Engineer: The target is a DUF6455 domain-containing protein from Rhodobacterales: MTTSLFETTIGAFEERMALRRKMLNVTGVTLPKRRIPKDVEDKIRDTIINCYECKSGETCASWLATAEDGVPPPAFCPNRDTILRLKADGYTQEPGA

The starting design is a 94-residue minibinder: SKEEKESIKEIKKILKEAEKKIKKIKKEAEGLSPKKVEEKSEEGKKVIFETIKEIIFAAVPMHYHGKISPSEAYMKNVYKWVVTFAMIVKRVLN

Predicted complex (target, then binder):
Amino acid sequence: MTTSLFETTIGAFEERMALRRKMLNVTGVTLPKRRIPKDVEDKIRDTIINCYECKSGETCASWLATAEDGVPPPAFCPNRDTILRLKADGYTQEPGA
Amino acid sequence: SKEEKESIKEIKKILKEAEKKIKKIKKEAEGLSPKKVEEKSEEGKKVIFETIKEIIFAAVPMHYHGKISPSEAYMKNVYKWVVTFAMIVKRVLN
């Protein structure tokens, strides 16, 4: 067992969080800059866990490479329902942001 | 705050338990064949994966006074603890 476990710990987490950030951005979720309700905090935590556990990282990266802003979340994404709920609750990008 | 202090206490416990598991795996790997050492390495990766999930659940937003959102503060705190955990793993395996 070697330094590779250390690099795997940081690299894998960072890679998945980058994909998460891009997916939320492309699908139009804007995370608030002010105090957020507990249930929204829980949804944010869910998106992090789902991306960290996700086994479709290559599919996600490929999809994101050509996705246009404002498209709905794809069927393969474990965060699809959470993204849709956040948007319905008003956590959306505004024009000119 | 009380929530921040409880989160820190819980995460420190999570890290201490993970360190013990990784030390045990390292000790069990001593003297094994290369194939069996690889199996122990996979066990170590699973411990690391599960520990990061526990950190994510236990973390709260910290130190976000006026400059960043609670969501950003939460992620910075999670990342800080992940880096701390990675340093513990590196020390145990060296």
């Amino acid at each position: 067992m070697t330094t590779s476990l250390f690099e795997t710990t940081i690299g894998a987490f960072e890679e998945r969080m980058a994909l998460r950030r891009k997916m939320l951005n492309v699908t139009g979720v804007t995370l608030p800059k002010r105090r957020i309700p507990k249930d929204v905090e829980d949804k944010i935590r869910d998106t992090i866990i789902n991306c960290y556990e996700c086994k479709s990282g290559e599919t996600c990266a490929s999809w994101l490479a050509t996705a246009e802003d404002g498209v709905p979340p794809p069927a393969f994404c474990p965060n699809r329902d959470t993204i849709l709920r956040l948007k319905a609750d008003g956590y959306t990008q505004e024009p000119g942001a | 705050s009380k929530e921040e202090k409880e989160s820190i206490k819980e995460i420190k416990k999570i890290l201490k338990e993970a360190e013990k598991k990784i030390k045990k795996i390292k000790k069990e790997a001593e003297g094994l064949s290369p194939k069996k050492v690889e199996e122990k390495s996979e066990e170590g990766k699973k411990v690391i994966f599960e520990t990061i999930k526990e950190i994510i659940f236990a973390a709260v937003p910290m130190h976000y006074h006026g400059k960043i959102s609670p969501s950003e503060a939460y992620m910075k705190n999670v990342y800080k603890w992940v880096v701390t955990f990675a340093m513990i793993v590196k020390r145990v395996l060296n």

Where do they meet?

Analyst: The structures and binding effects here are computed predictions, not laboratory measurements. Binder helices 2 and 3 lie against a mostly helical site, where target L5, F6, I10, F13, M17, I48, I49 and Y52 offer a hydrophobic surface with charged residues nearby.

Engineer: The first step is Y to H at binder position 79. Is this variant expected to bind worse than the start, our baseline?

Analyst: No, about equally. On helix 3, either ring rests against target F13 and E14 and hydrogen-bonds to E14, so histidine seems to fill the same role. Y79 stays.

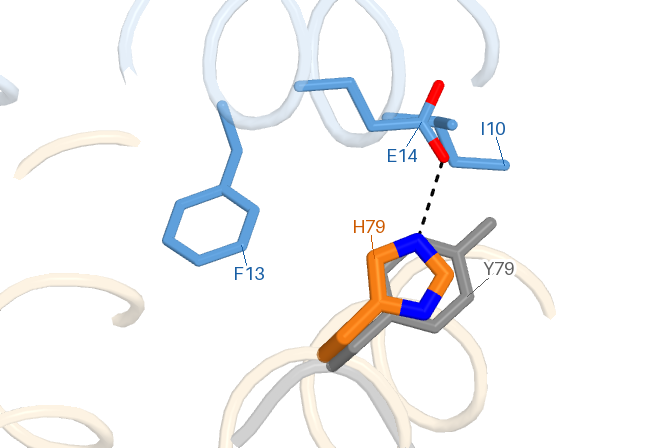
Y to H at position 79, with the old side chain gray, the new one orange, and target I10, F13 and E14 blue. Throughout, dashed lines are the polar contacts of just the one model drawn; only those that persist from model to model count as bonds in the text.

Engineer: What is the expected affinity change for Y to L at position 74?

Analyst: A large increase. The tyrosine on helix 3 touches target I48, while leucine meets both I48 and R45. Elsewhere, binder E3 gains a salt bridge to target K38, though it also nears the like-charged E41. The smaller side chain may let the helix seat better. This variant becomes the baseline.

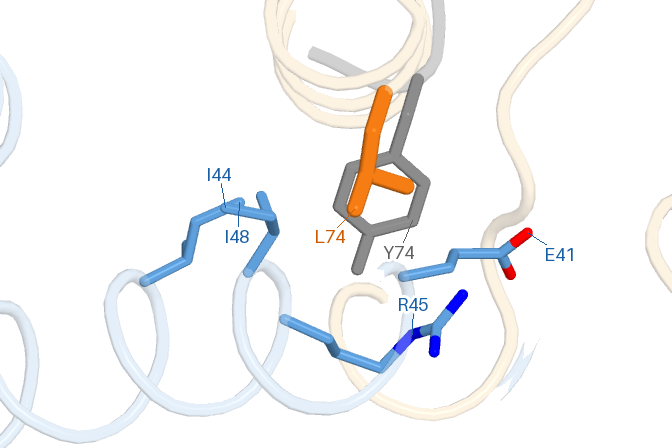
Y to L at position 74, beside target E41, I44, R45 and I48.

Engineer: Is predicted binding enhanced by V to I at position 78?

Analyst: No, essentially unaltered. This helix 3 valine contacts target F13. Isoleucine reaches target I48 as well, but the added methyl brings no clear benefit, and V78 remains.

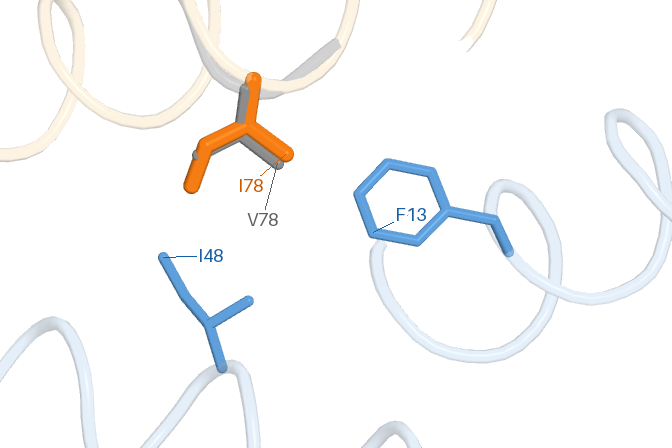
V to I at position 78, with target F13 and I48.

Engineer: Claim: the variant with F to D at position 85 and the baseline bind about equally. True or false?

Analyst: False; the variant is predicted to bind far worse. F85, on helix 3, only grazes target T9, yet with aspartate the binder has no reliable placement. So light a contact hardly explains that; perhaps the ring supports the binder's own fold.

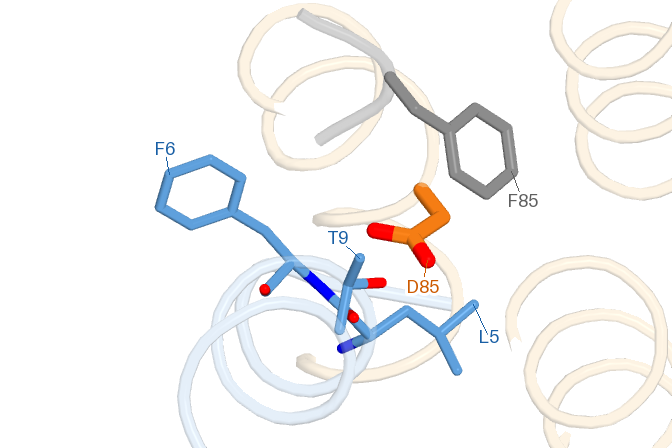
F to D at position 85, overlaid on the earlier design's pose, near target L5, F6 and T9.

Engineer: Tell me whether F to Y at position 57 gains or loses affinity.

Analyst: Neither; computed affinity is about unchanged. Both rings lean from helix 2 onto target I49, and the hydroxyl finds no new partner. The baseline keeps F57.

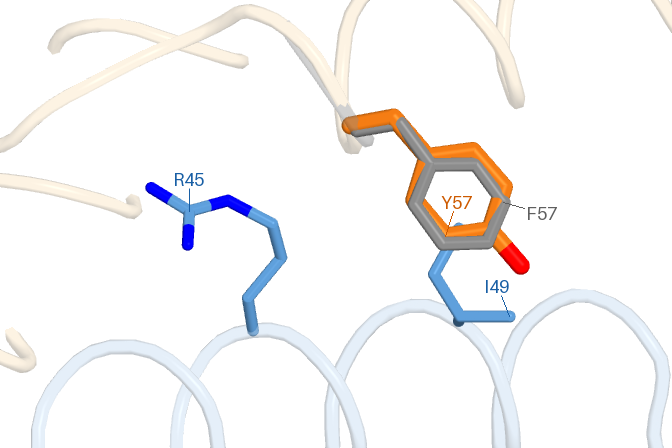
F to Y at position 57, beside target R45 and I49.

Engineer: Is the variant with K to E at position 53 going to bind worse?

Analyst: Yes, far worse in the prediction. Binder K53, on helix 2, lies against target Y52 and forms a salt bridge with target E53. Glutamate keeps only the Y52 contact, the binder shifts, and its I56 loses a backbone hydrogen bond to target R45. Repulsion between the two acids is the likely cause.

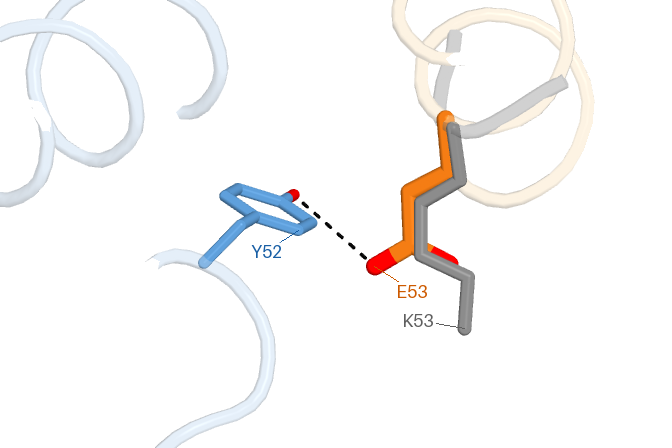
K to E at position 53, near target Y52, with the old binder superposed on the new pose.

Engineer: What affinity change is expected for S to L at position 71?

Analyst: A decrease. Either residue touches target I44 from helix 3, but with leucine, binder M75 and Y79 leave target F13 while other residues pick up target F6. The extra bulk may nudge the helix out of its preferred seat.

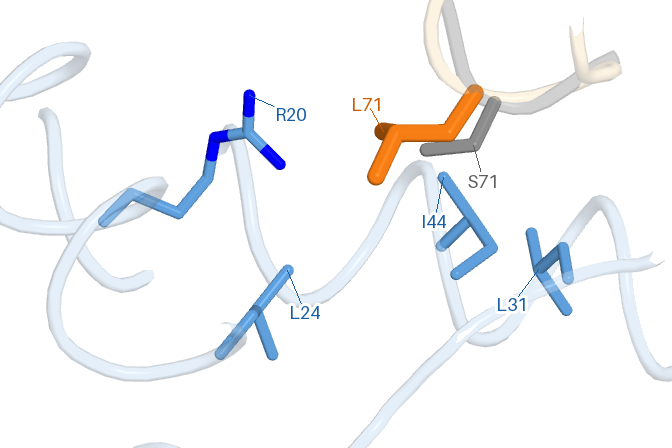
S to L at position 71, among target R20, L24, L31 and I44.

Engineer: Does V to W at position 78 enhance modelled binding?

Analyst: No, it is greatly diminished. Tryptophan keeps target F13 and adds target I48, just as isoleucine does, but binder I56 comes away from target Y52. The space probably accommodates an extra methyl but not an indole ring.

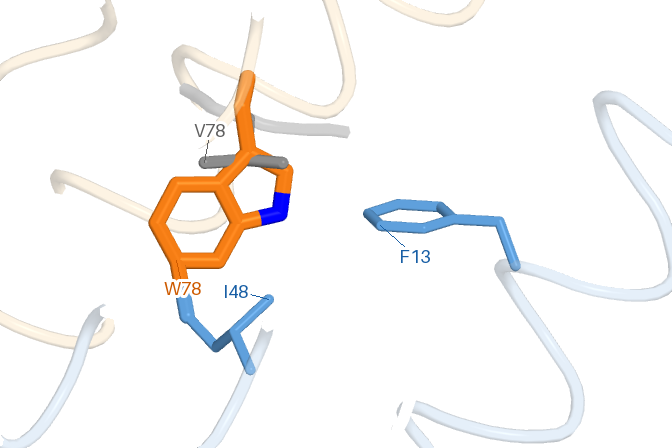
V to W at position 78, with target F13 and I48.

Engineer: Claim: with I to S at binder position 48, binding about equals the baseline's. True or false?

Analyst: False; predicted binding is much weaker. The isoleucine on helix 2 covers target L5 and T9, and with serine the binder's position becomes uncertain. A small polar group presumably leaves that patch unfilled.

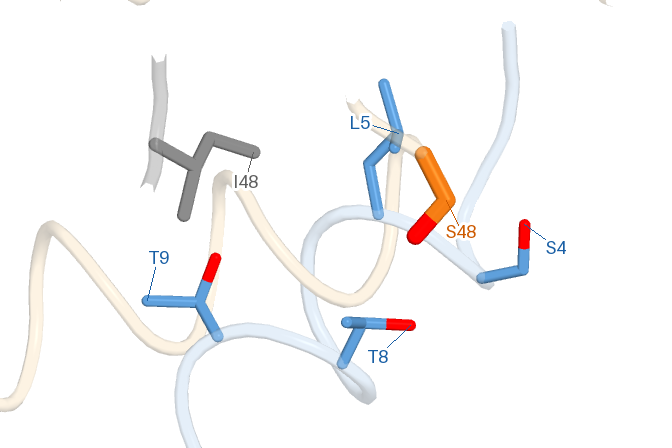
I to S at binder position 48, placed on the earlier design's pose, near target S4, L5, T8 and T9.

Engineer: Tell me whether I to D at position 52 gains or loses affinity.

Analyst: It loses a great deal of predicted affinity. Binder I52, on helix 2, spans target T9, F13 and Y52. Aspartate yields no trustworthy arrangement of the complex, plausibly because burying a charge there is costly.

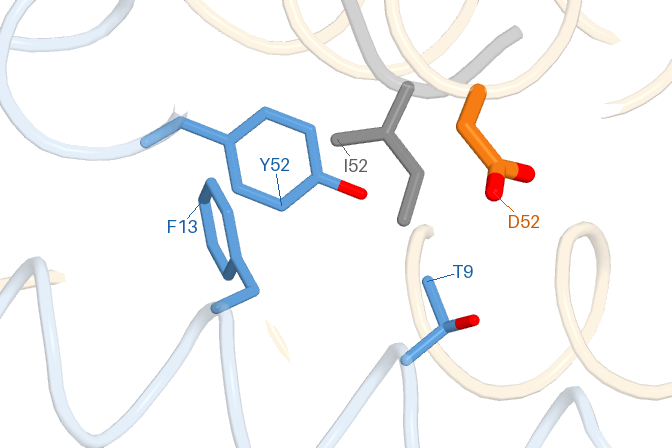
I to D at position 52, with target T9, F13 and Y52.

Engineer: Is the variant with K to N at position 53 expected to bind worse?

Analyst: Yes, worse. Asparagine still touches target Y52 and E53 but cannot make the salt bridge. A neutral residue costs less than an acidic one, which suggests that positive charge is what suits this spot.

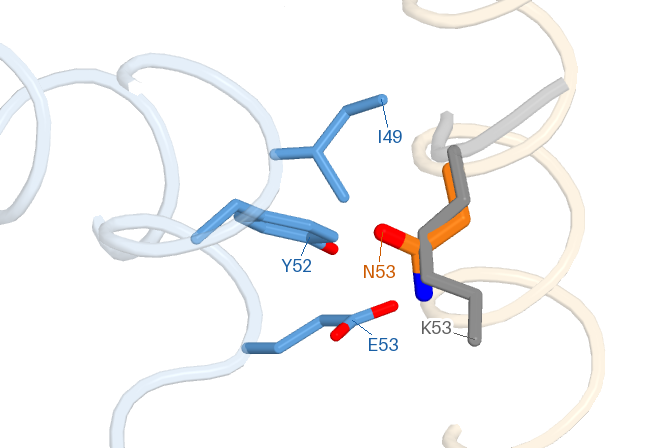
K to N at position 53, beside target I49, Y52 and E53.

Engineer: What is the expected affinity change for I to E at position 52?

Analyst: A large decrease. Glutamate contacts and hydrogen-bonds to target Y52 but gives up target T9 and F13. Apparently neither acid can replace isoleucine's hydrophobic packing.

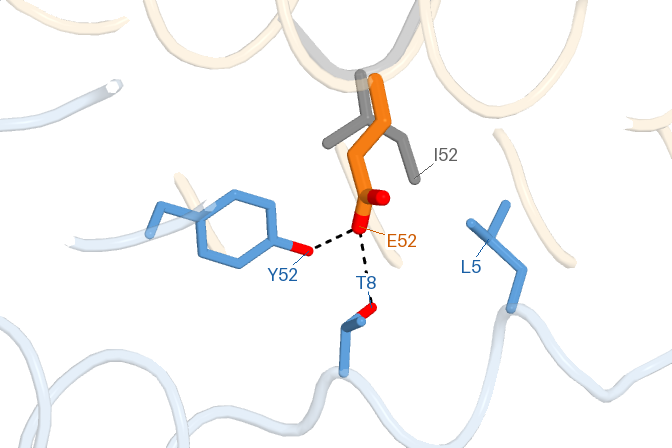
I to E at position 52, near target L5, T8 and Y52, with the old binder superposed on the new pose.

Engineer: Is binding enhanced by V to W at position 83?

Analyst: No, it is essentially unaltered in the model. The helix 3 valine just brushes target I10, and tryptophan makes no lasting target contact. The position seems peripheral, and V83 stays.

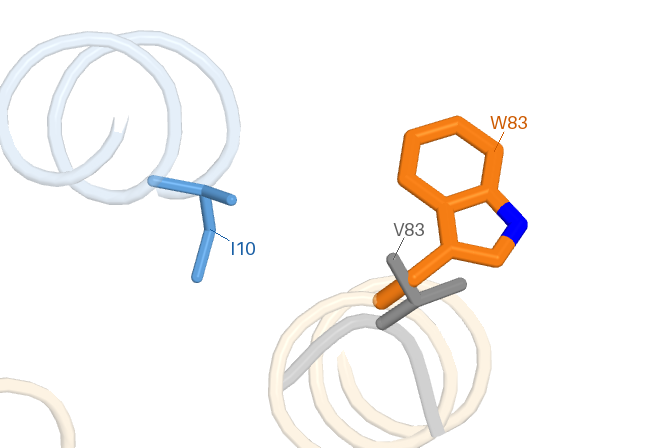
V to W at position 83, near target I10.

Engineer: Claim: S to V at position 69 leaves binding about equal to the baseline's. True or false?

Analyst: False; the variant is computed to bind far worse. This loop serine touches target L31, whereas valine has no consistent partner, and binder P70 and S71 lose target K33 and I44 respectively. A beta-branched residue may distort the turn into helix 3.

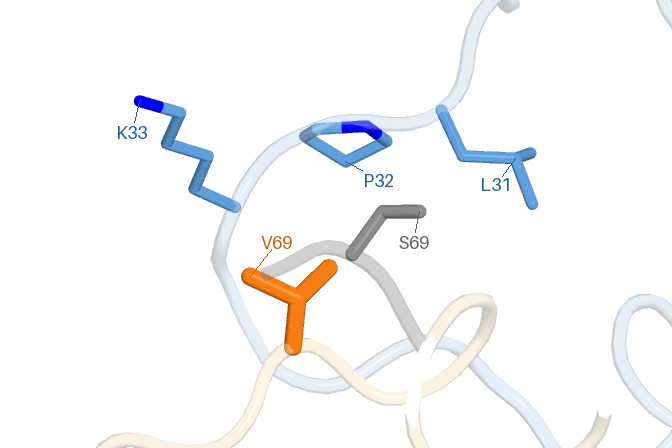
S to V at position 69, beside target L31, P32 and K33.

Engineer: Does M to T at position 75 gain or lose affinity?

Analyst: Neither; predicted affinity is about the same. From helix 3, methionine contacts target F13, M17, R20 and I48. Threonine retains M17 and hydrogen-bonds to R20, which may offset the lost packing. The mutation is not carried forward.

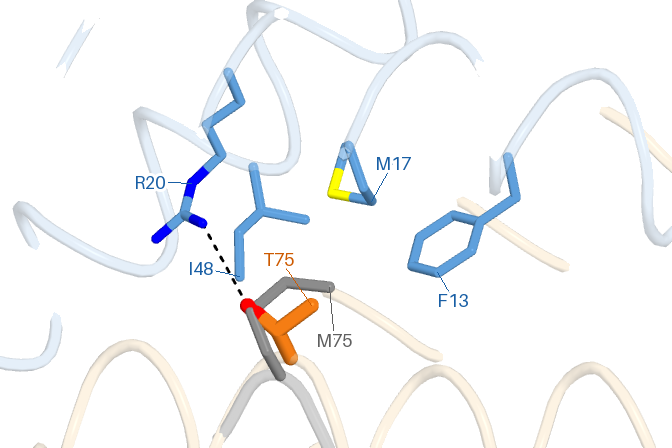
M to T at position 75, with target F13, M17, R20 and I48.

Engineer: Is the variant with V to K at position 83 predicted to bind worse?

Analyst: No, about equally. Valine's faint contact with target I10 goes, and lysine, like tryptophan, settles on nothing in the target. The baseline stands.

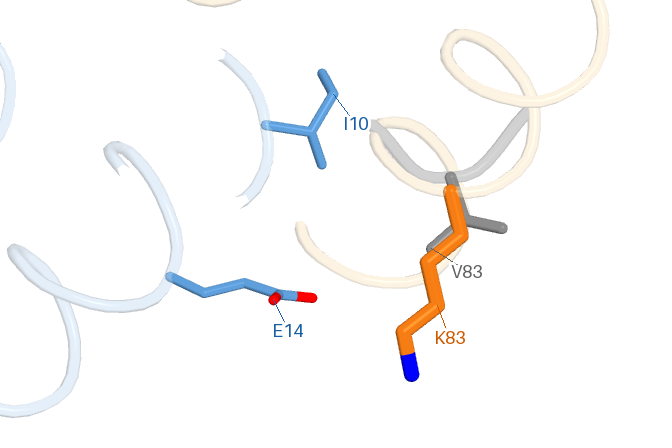
V to K at position 83, near target I10 and E14.

Engineer: What affinity change is expected for V to L at position 82?

Analyst: A decrease. Both residues meet target F13 from helix 3. Binder V89 gains target F6, but binder I56, S69 and P70 lose target Y52, L31 and K33 respectively. The longer side chain may lever those parts of the interface apart.

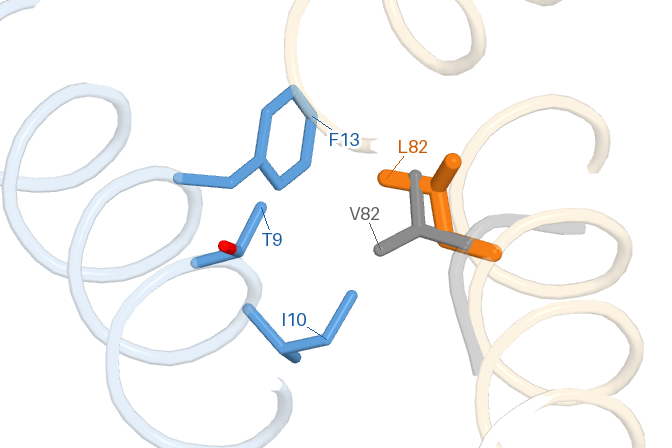
V to L at position 82, beside target T9, I10 and F13.

Engineer: Is predicted binding enhanced by M to E at position 75?

Analyst: Yes, enhanced. Glutamate gives up target F13 and I48, keeps M17, and forms salt bridges with R20 and R21. Binder S71 also gains a backbone hydrogen bond to target R20. Pairing with both arginines seems to outweigh the nearby negative charge of target E14, whereas threonine's neutral hydrogen bond only breaks even. E75 joins L74 in the baseline.

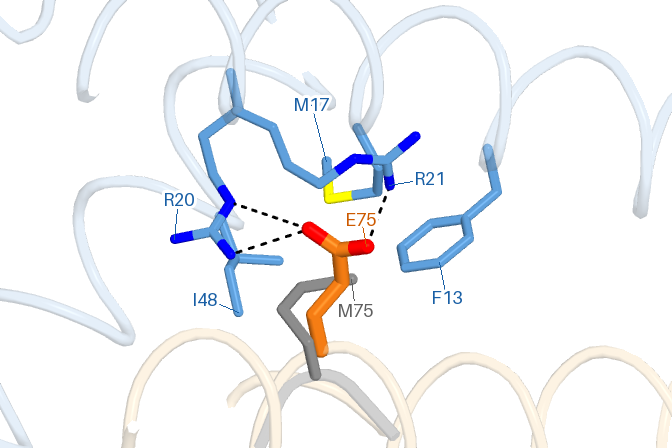
M to E at position 75, with target F13, M17, R20, R21 and I48.

Engineer: Claim: the variant with S to M at position 41 and this baseline bind about equally. True or false?

Analyst: True, about equally by prediction. Serine, on helix 2, scarcely reaches target M1 and L5. Methionine rests against both, but the end of the target chain may be too mobile to reward it. S41 stays.

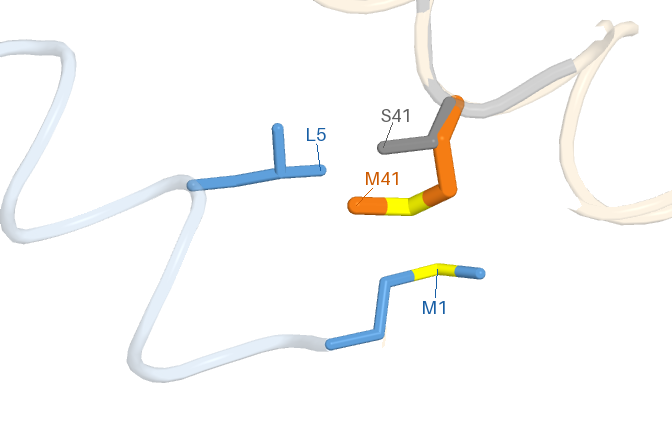
S to M at position 41, near target M1 and L5.

Engineer: Which design is best overall?

Analyst: The one with Y to L at position 74 and M to E at position 75. Its interface is modelled confidently, and it is predicted to bind far better than the start: SKEEKESIKEIKKILKEAEKKIKKIKKEAEGLSPKKVEEKSEEGKKVIFETIKEIIFAAVPMHYHGKISPSEALEKNVYKWVVTFAMIVKRVLN

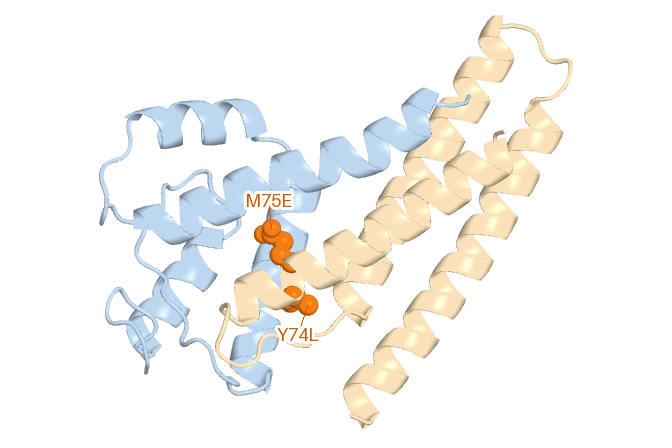
The final complex, with the target pale blue, the binder pale orange, and the changed side chains L74 and E75 as orange spheres.

Engineer: What does this target want from a binder?

Analyst: The predictions favor a hydrophobic center of well-fitted side chains: binder I48 against target L5 and T9, binder I52 against target F13 and Y52, and leucine rather than tyrosine at 74 against target I44, R45 and I48. Around it they favor complementary charges, with binder K53 facing target E53 and binder E75 facing target R20 and R21.

Size matters too. Binder position 78 takes valine or isoleucine but not tryptophan, 82 prefers valine to leucine, and serines at 69 and 71 do better than the larger hydrophobic residues tried. The mutations at 41, 57, 79 and 83 make little difference. The predictions argue against serine at 48, an acid at 52, losing the positive charge at 53, and trading F85 for aspartate, however little target that ring touches.